# Mutations in a nanobody against adenylyl-sulfate kinase

The nanobody (VHH) covers an acidic stretch of helix and nearby loops on adenylyl-sulfate kinase from Gammaproteobacteria. Binding is predicted throughout: every structure and outcome is computed, and none is measured.

Target sequence: MQTSVIPHIFPSELATSKSSGKIIWLYGLSGAGKSTIAQEAQLILKSYKKSCFILDGDDLRTGLNSDLDFTEQGREENLRRAAEVAILLSRTCDVVICTFITPKLSYRELVEDIFENHNTQLACINTPLSECEKRDTKGLYKKARNGEVQYFTGISSPYDFPTDEAININTMNHTAYESAINLLKQCNLIL

Starting binder: QVQLVESGGGLVQAGGSLRLSCAASGFTGSIRRMAWYRQAPGKEREWVAAIRTGSGNTRYADSVKGRFTISRDNAKNTVYLQMNSLKPEDTAVYYCNVRERISPYEYEDYWGQGTQVTVSA

Numbering is sequential along each chain and follows no antibody scheme. The target's helix presents S106, Y107, E109, L110, E112 and D113, with E76 on a neighboring helix and E116, D164 and E165 in loops. Each design is compared with the parent, the best design up to that point.

## Y105L

Binder Y105, in CDR3, rests against target E76 and L110. With leucine there, predicted binding is improved, and this design becomes the parent. Leucine keeps both contacts and adds target Y107, suggesting that a compact, branched side chain fits this partly nonpolar patch better.

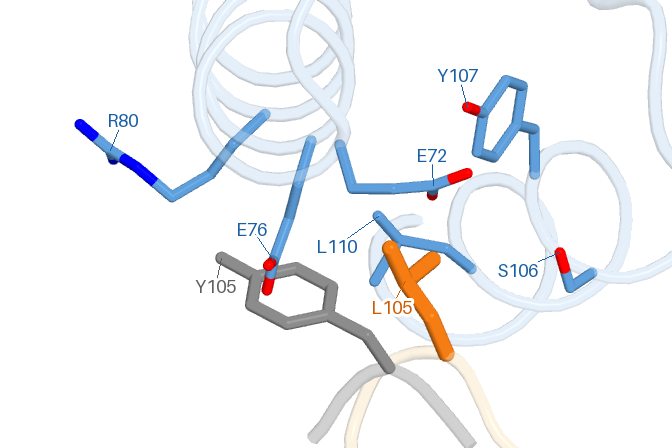
Y105L beside target E76, Y107 and L110, with the old side chain gray, the new one orange and target residues blue. Dashes in these pictures mark polar contacts in a single prediction; the description keeps to bonds found in a majority of the models.

## Y107R

The binder's Y107, in CDR3, lies across target S106, E109 and D113, hydrogen bonding to D113 and the L110 backbone. Arginine comes out far behind in the prediction. It forms salt bridges with E109 and D113, but packing on S106 and D113 disappears, as does binder R99's packing on E109. Added charge apparently cannot replace the ring's fit.

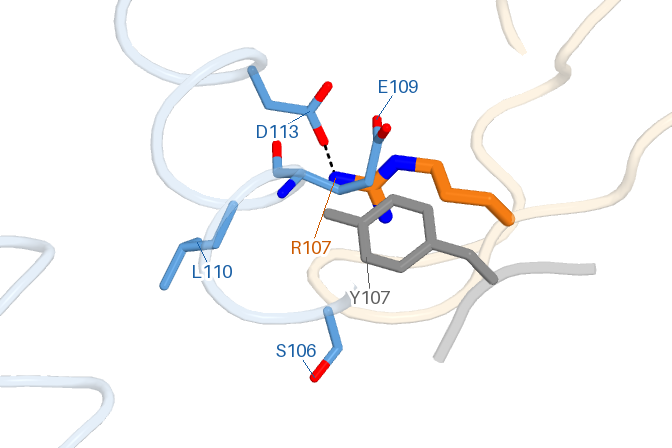
Y107R with target S106, E109, L110 and D113.

## R99K

In CDR3, binder R99 leans on target E109 and forms a salt bridge with it. Lysine sharply reduces predicted binding. It still touches E109, but the bridge is gone, along with a backbone hydrogen bond between binder S55 and target E116. Arginine's longer reach and broad guanidinium group probably matter here.

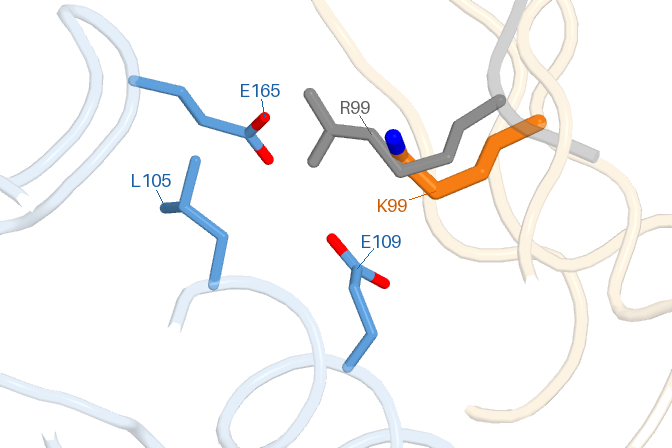
R99K with target L105, E109 and E165.

## R32L/L105R

Binder R32, in CDR1, pairs with target D113 and E116, while binder L105 contacts target E76, Y107 and L110. The double mutant falls far behind in the prediction. No reliable pose emerges, so neither removing a charge nor burdening a packing site with one can be singled out.

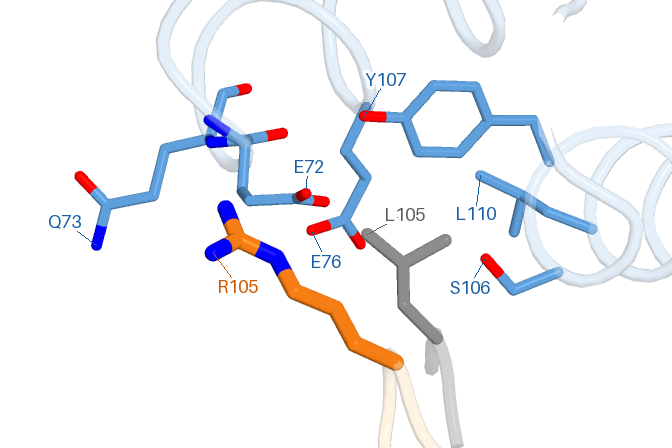
L105R, overlaid on the parent's pose, near target E76, Y107 and L110.

## R33N/R101N

Binder R33 (CDR1) forms a salt bridge with target E165, and binder R101 (CDR3) with target D113. With both changed to asparagine, predicted binding is greatly reduced. The model finds no dependable placement, plausibly because short, neutral amides cannot replace these ion pairs.

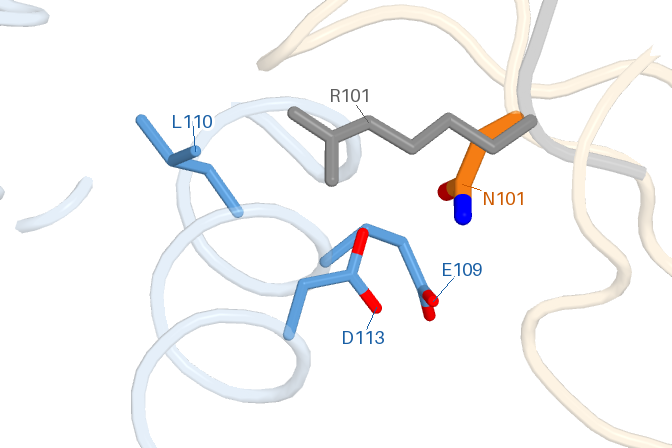
R101N, overlaid on the parent's pose, near target E109, L110 and D113.

## R32H/R59I

Binder R32 bridges target D113 and E116; binder R59, in CDR2, hydrogen bonds to the target's E165 backbone and touches I167. This pair comes out far behind in the prediction. Histidine hydrogen bonds to E116, and isoleucine lies against E165, A166 and I167. The pose shifts, and binder R52 loses its bridges to target E109 and D113, which the new contacts seemingly cannot offset.

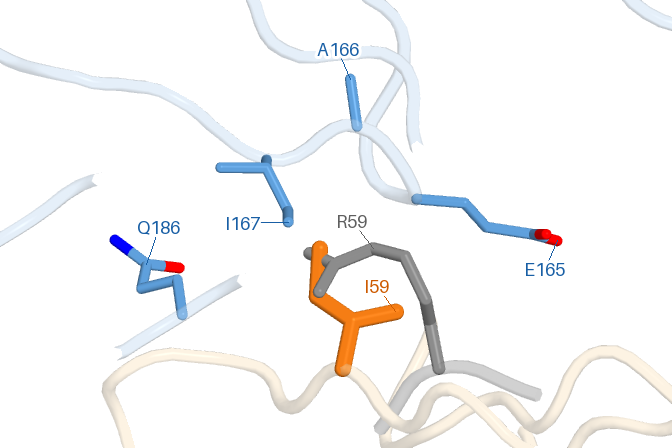
R59I with target E165, A166 and I167.

## R101Q/L105F

Binder R101 pairs with target D113, and binder L105 sits on target E76, Y107 and L110. Predicted binding drops steeply. Glutamine only grazes D113, while phenylalanine, like the original tyrosine, misses target Y107. Either loss could contribute.

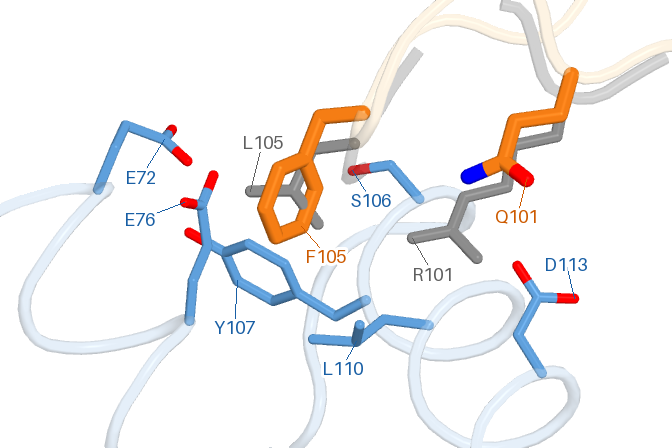
R101Q/L105F with target E76, Y107, L110 and D113.

## R33H/R52H

Binder R33 pairs with target E165, while binder R52, in CDR2, forms salt bridges with target E109, E112 and D113. The histidine variant trails far behind in the prediction. Its pose is unresolved; histidine is shorter and mostly neutral, so it probably maintains these pairings poorly.

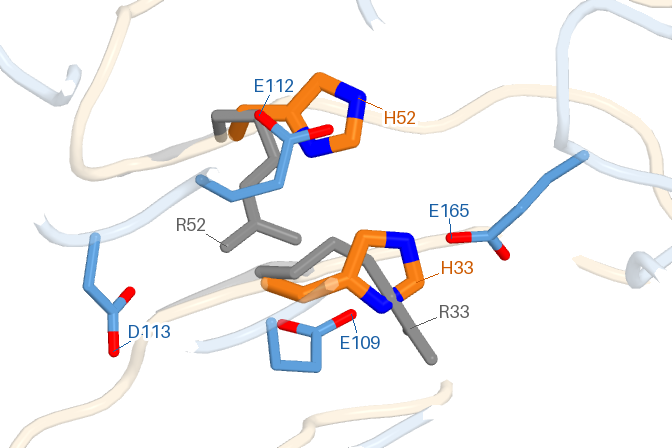
R33H/R52H, overlaid on the parent's pose, near target E109, E112, D113 and E165.

## R52Y/R99N

Both binder arginines engage target E109, and R52 also reaches E112 and D113. Replacing them greatly reduces predicted binding. The nanobody adopts a different pose, with tyrosine against E109 and hydrogen bonded to D113, and asparagine just brushing E116. Losing the charges that face this acidic cluster is a likely cause.

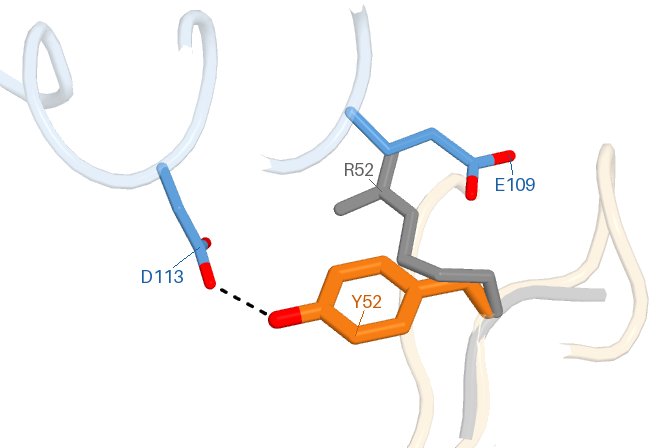
R52Y with target E109 and D113, the parent overlaid on the new pose.

## R33S

Serine replaces binder R33, the salt-bridge partner of target E165. The prediction puts this design far behind. No trustworthy pose remains after this single mutation, suggesting that the arginine helps anchor the binder to the loop.

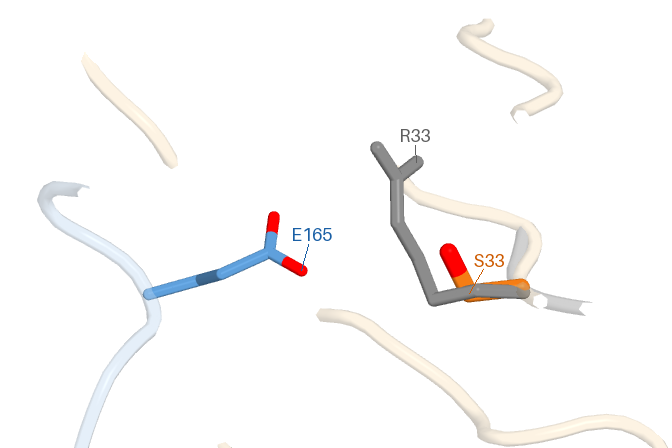
R33S, overlaid on the parent's pose, near target E165.

## S55N/P104R

Binder S55, in CDR2, touches target E116 and shares a backbone hydrogen bond with it; binder P104, in CDR3, hardly reaches target E76 and L110. The design comes out ahead in the prediction and becomes the parent, retaining Y105L.

Asparagine keeps the E116 backbone bond and adds a hydrogen bond to the H118 backbone. Arginine lies against E76, R80 and L110 and forms a salt bridge with E76, despite the nearby positive charge of target R80. Either mutation, or both, could account for the gain.

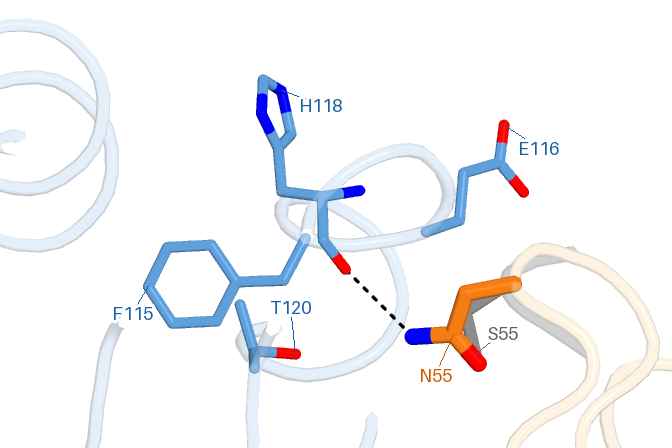
S55N with target F115, E116, H118 and T120.

## R32E

Glutamate reverses the charge of binder R32, which pairs with target D113 and E116. Predicted binding is severely reduced. The new carboxylate sits near D113, and binder Y107 loses both its packing and its hydrogen bond there. Repulsion probably disturbs the neighboring contacts as well.

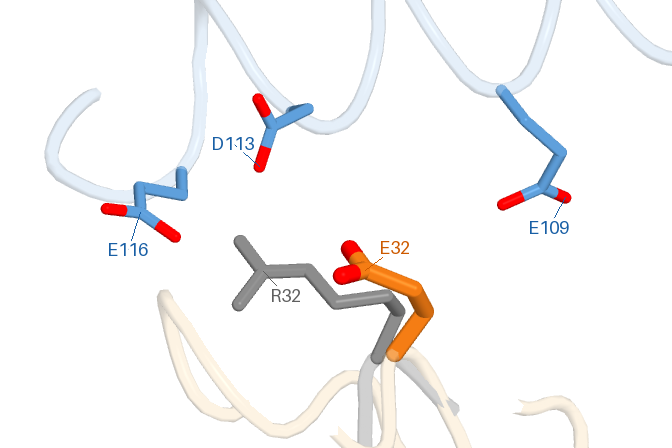
R32E with target E109, D113 and E116.

## R33L

Binder R33 both rests on target E165 and forms a salt bridge with it. Leucine lands far behind in the prediction. It preserves the packing without the bridge, and binder N55 loses its bond to the target's H118 backbone. Taken with R33S, this suggests that the position needs charge as well as bulk.

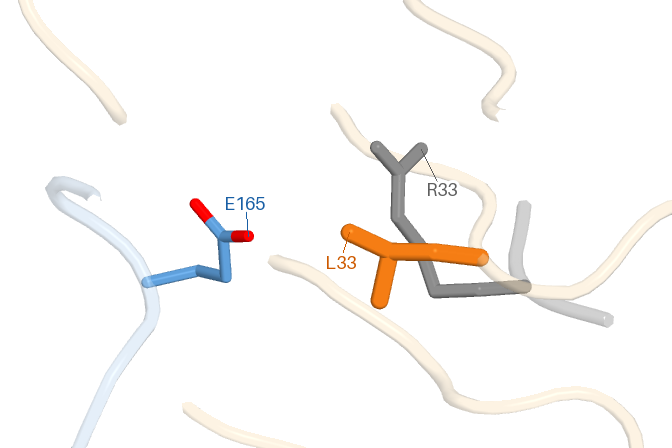
R33L with target E165.

## T53V/T58S

Neither of these binder threonines in CDR2 has a persistent target contact. Predicted binding is improved, and both mutations join the parent. Valine only skims target E116 and serine makes no stable contact, though binder N55 gains a hydrogen bond to the target's F115 backbone. Direct contacts explain little; the loop may settle differently.

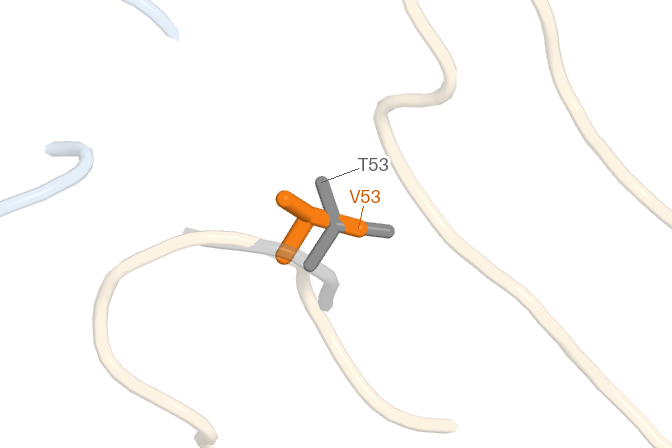
T53V, with no target residue near enough to draw.

## R101W

Tryptophan replaces binder R101, which pairs with target D113. Predicted binding falls substantially. The ring lies on E109 and L110, but the salt bridge vanishes, as do the hydrogen bonds from binder Y107 to D113 and binder N55 to F115. Nonpolar contact seems a poor trade for this charge, consistent with the earlier designs containing R101N or R101Q.

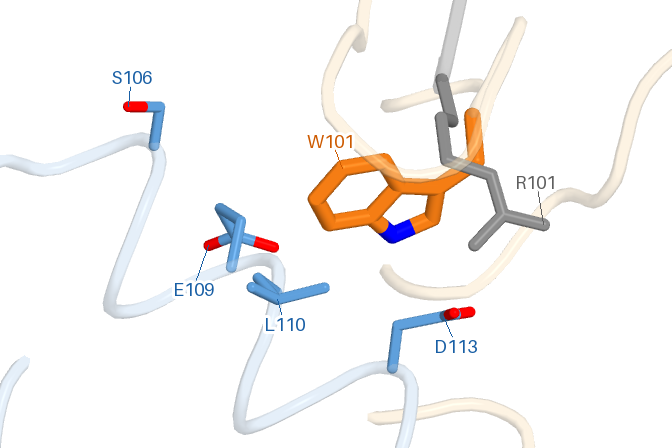
R101W with target S106, E109, L110 and D113.

## L105R

Binder L105 now nestles against target E76, S106, Y107 and L110. Arginine, tested here alone, comes out far behind in the prediction. It forms a salt bridge with E76 but gives up the rest of the patch, and binder R104 loses its own bridge to E76. The arginines may compete for one carboxylate.

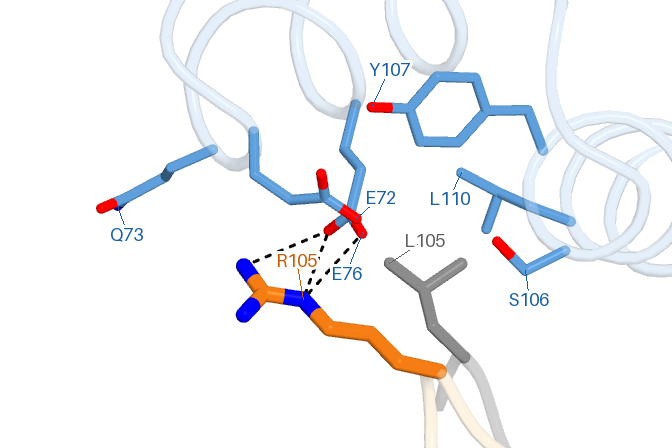
L105R with target E76, S106, Y107 and L110.

## A35H/V53L

Binder A35, in CDR1, has no lasting target contact, and binder V53 scarcely meets target E116. Enlarging both greatly reduces predicted binding. No reliable pose is found, and the contacts offer no explanation; crowding within the nanobody is one possibility.

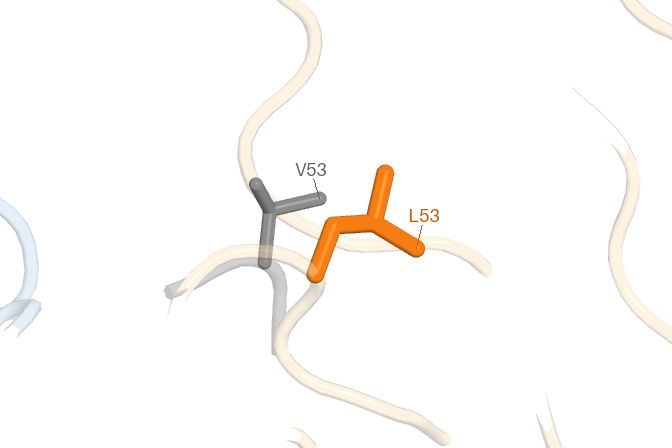
V53L, overlaid on the parent's pose, with no target residue near enough to draw.

## The best design

The best design carries T53V/S55N/T58S/P104R/Y105L. It comes out far ahead of the start in the prediction, with a confidently modelled interface.

Final binder: QVQLVESGGGLVQAGGSLRLSCAASGFTGSIRRMAWYRQAPGKEREWVAAIRVGNGNSRYADSVKGRFTISRDNAKNTVYLQMNSLKPEDTAVYYCNVRERISRLEYEDYWGQGTQVTVSA

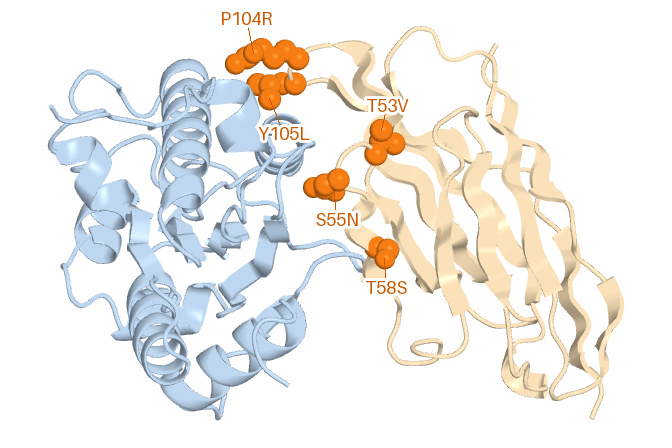
The final complex, target pale blue and binder pale orange, with side chains changed from the start as orange spheres.

## What the target favors

The predictions favor arginines facing the target's acids: binder R32 at D113 and E116, R33 at E165, R99 at E109, and R101 at D113. Single mutations support each, and at position 99 even lysine falls short. Binder R52, facing E109, E112 and D113, and R59, on the backbone of E165 and A166, also appear useful, although each is changed only alongside another residue.

Between these charges, the predictions favor shape: leucine at binder position 105 against target Y107 and L110, and tyrosine at binder position 107, lying along the helix and hydrogen bonding to D113. Binder framework residue W47 packs on target D164 and E165 but is untested. At the edges, binder N55 bonds to the backbone of target F115, E116 and H118, and binder R104 pairs with target E76; these two are favored together, as are binder V53 and S58.

The predictions argue against neutralizing or reversing the central arginines, enlarging binder positions 35 and 53 together, and placing arginine at binder position 105 or 107, where a new salt bridge comes at the expense of close packing.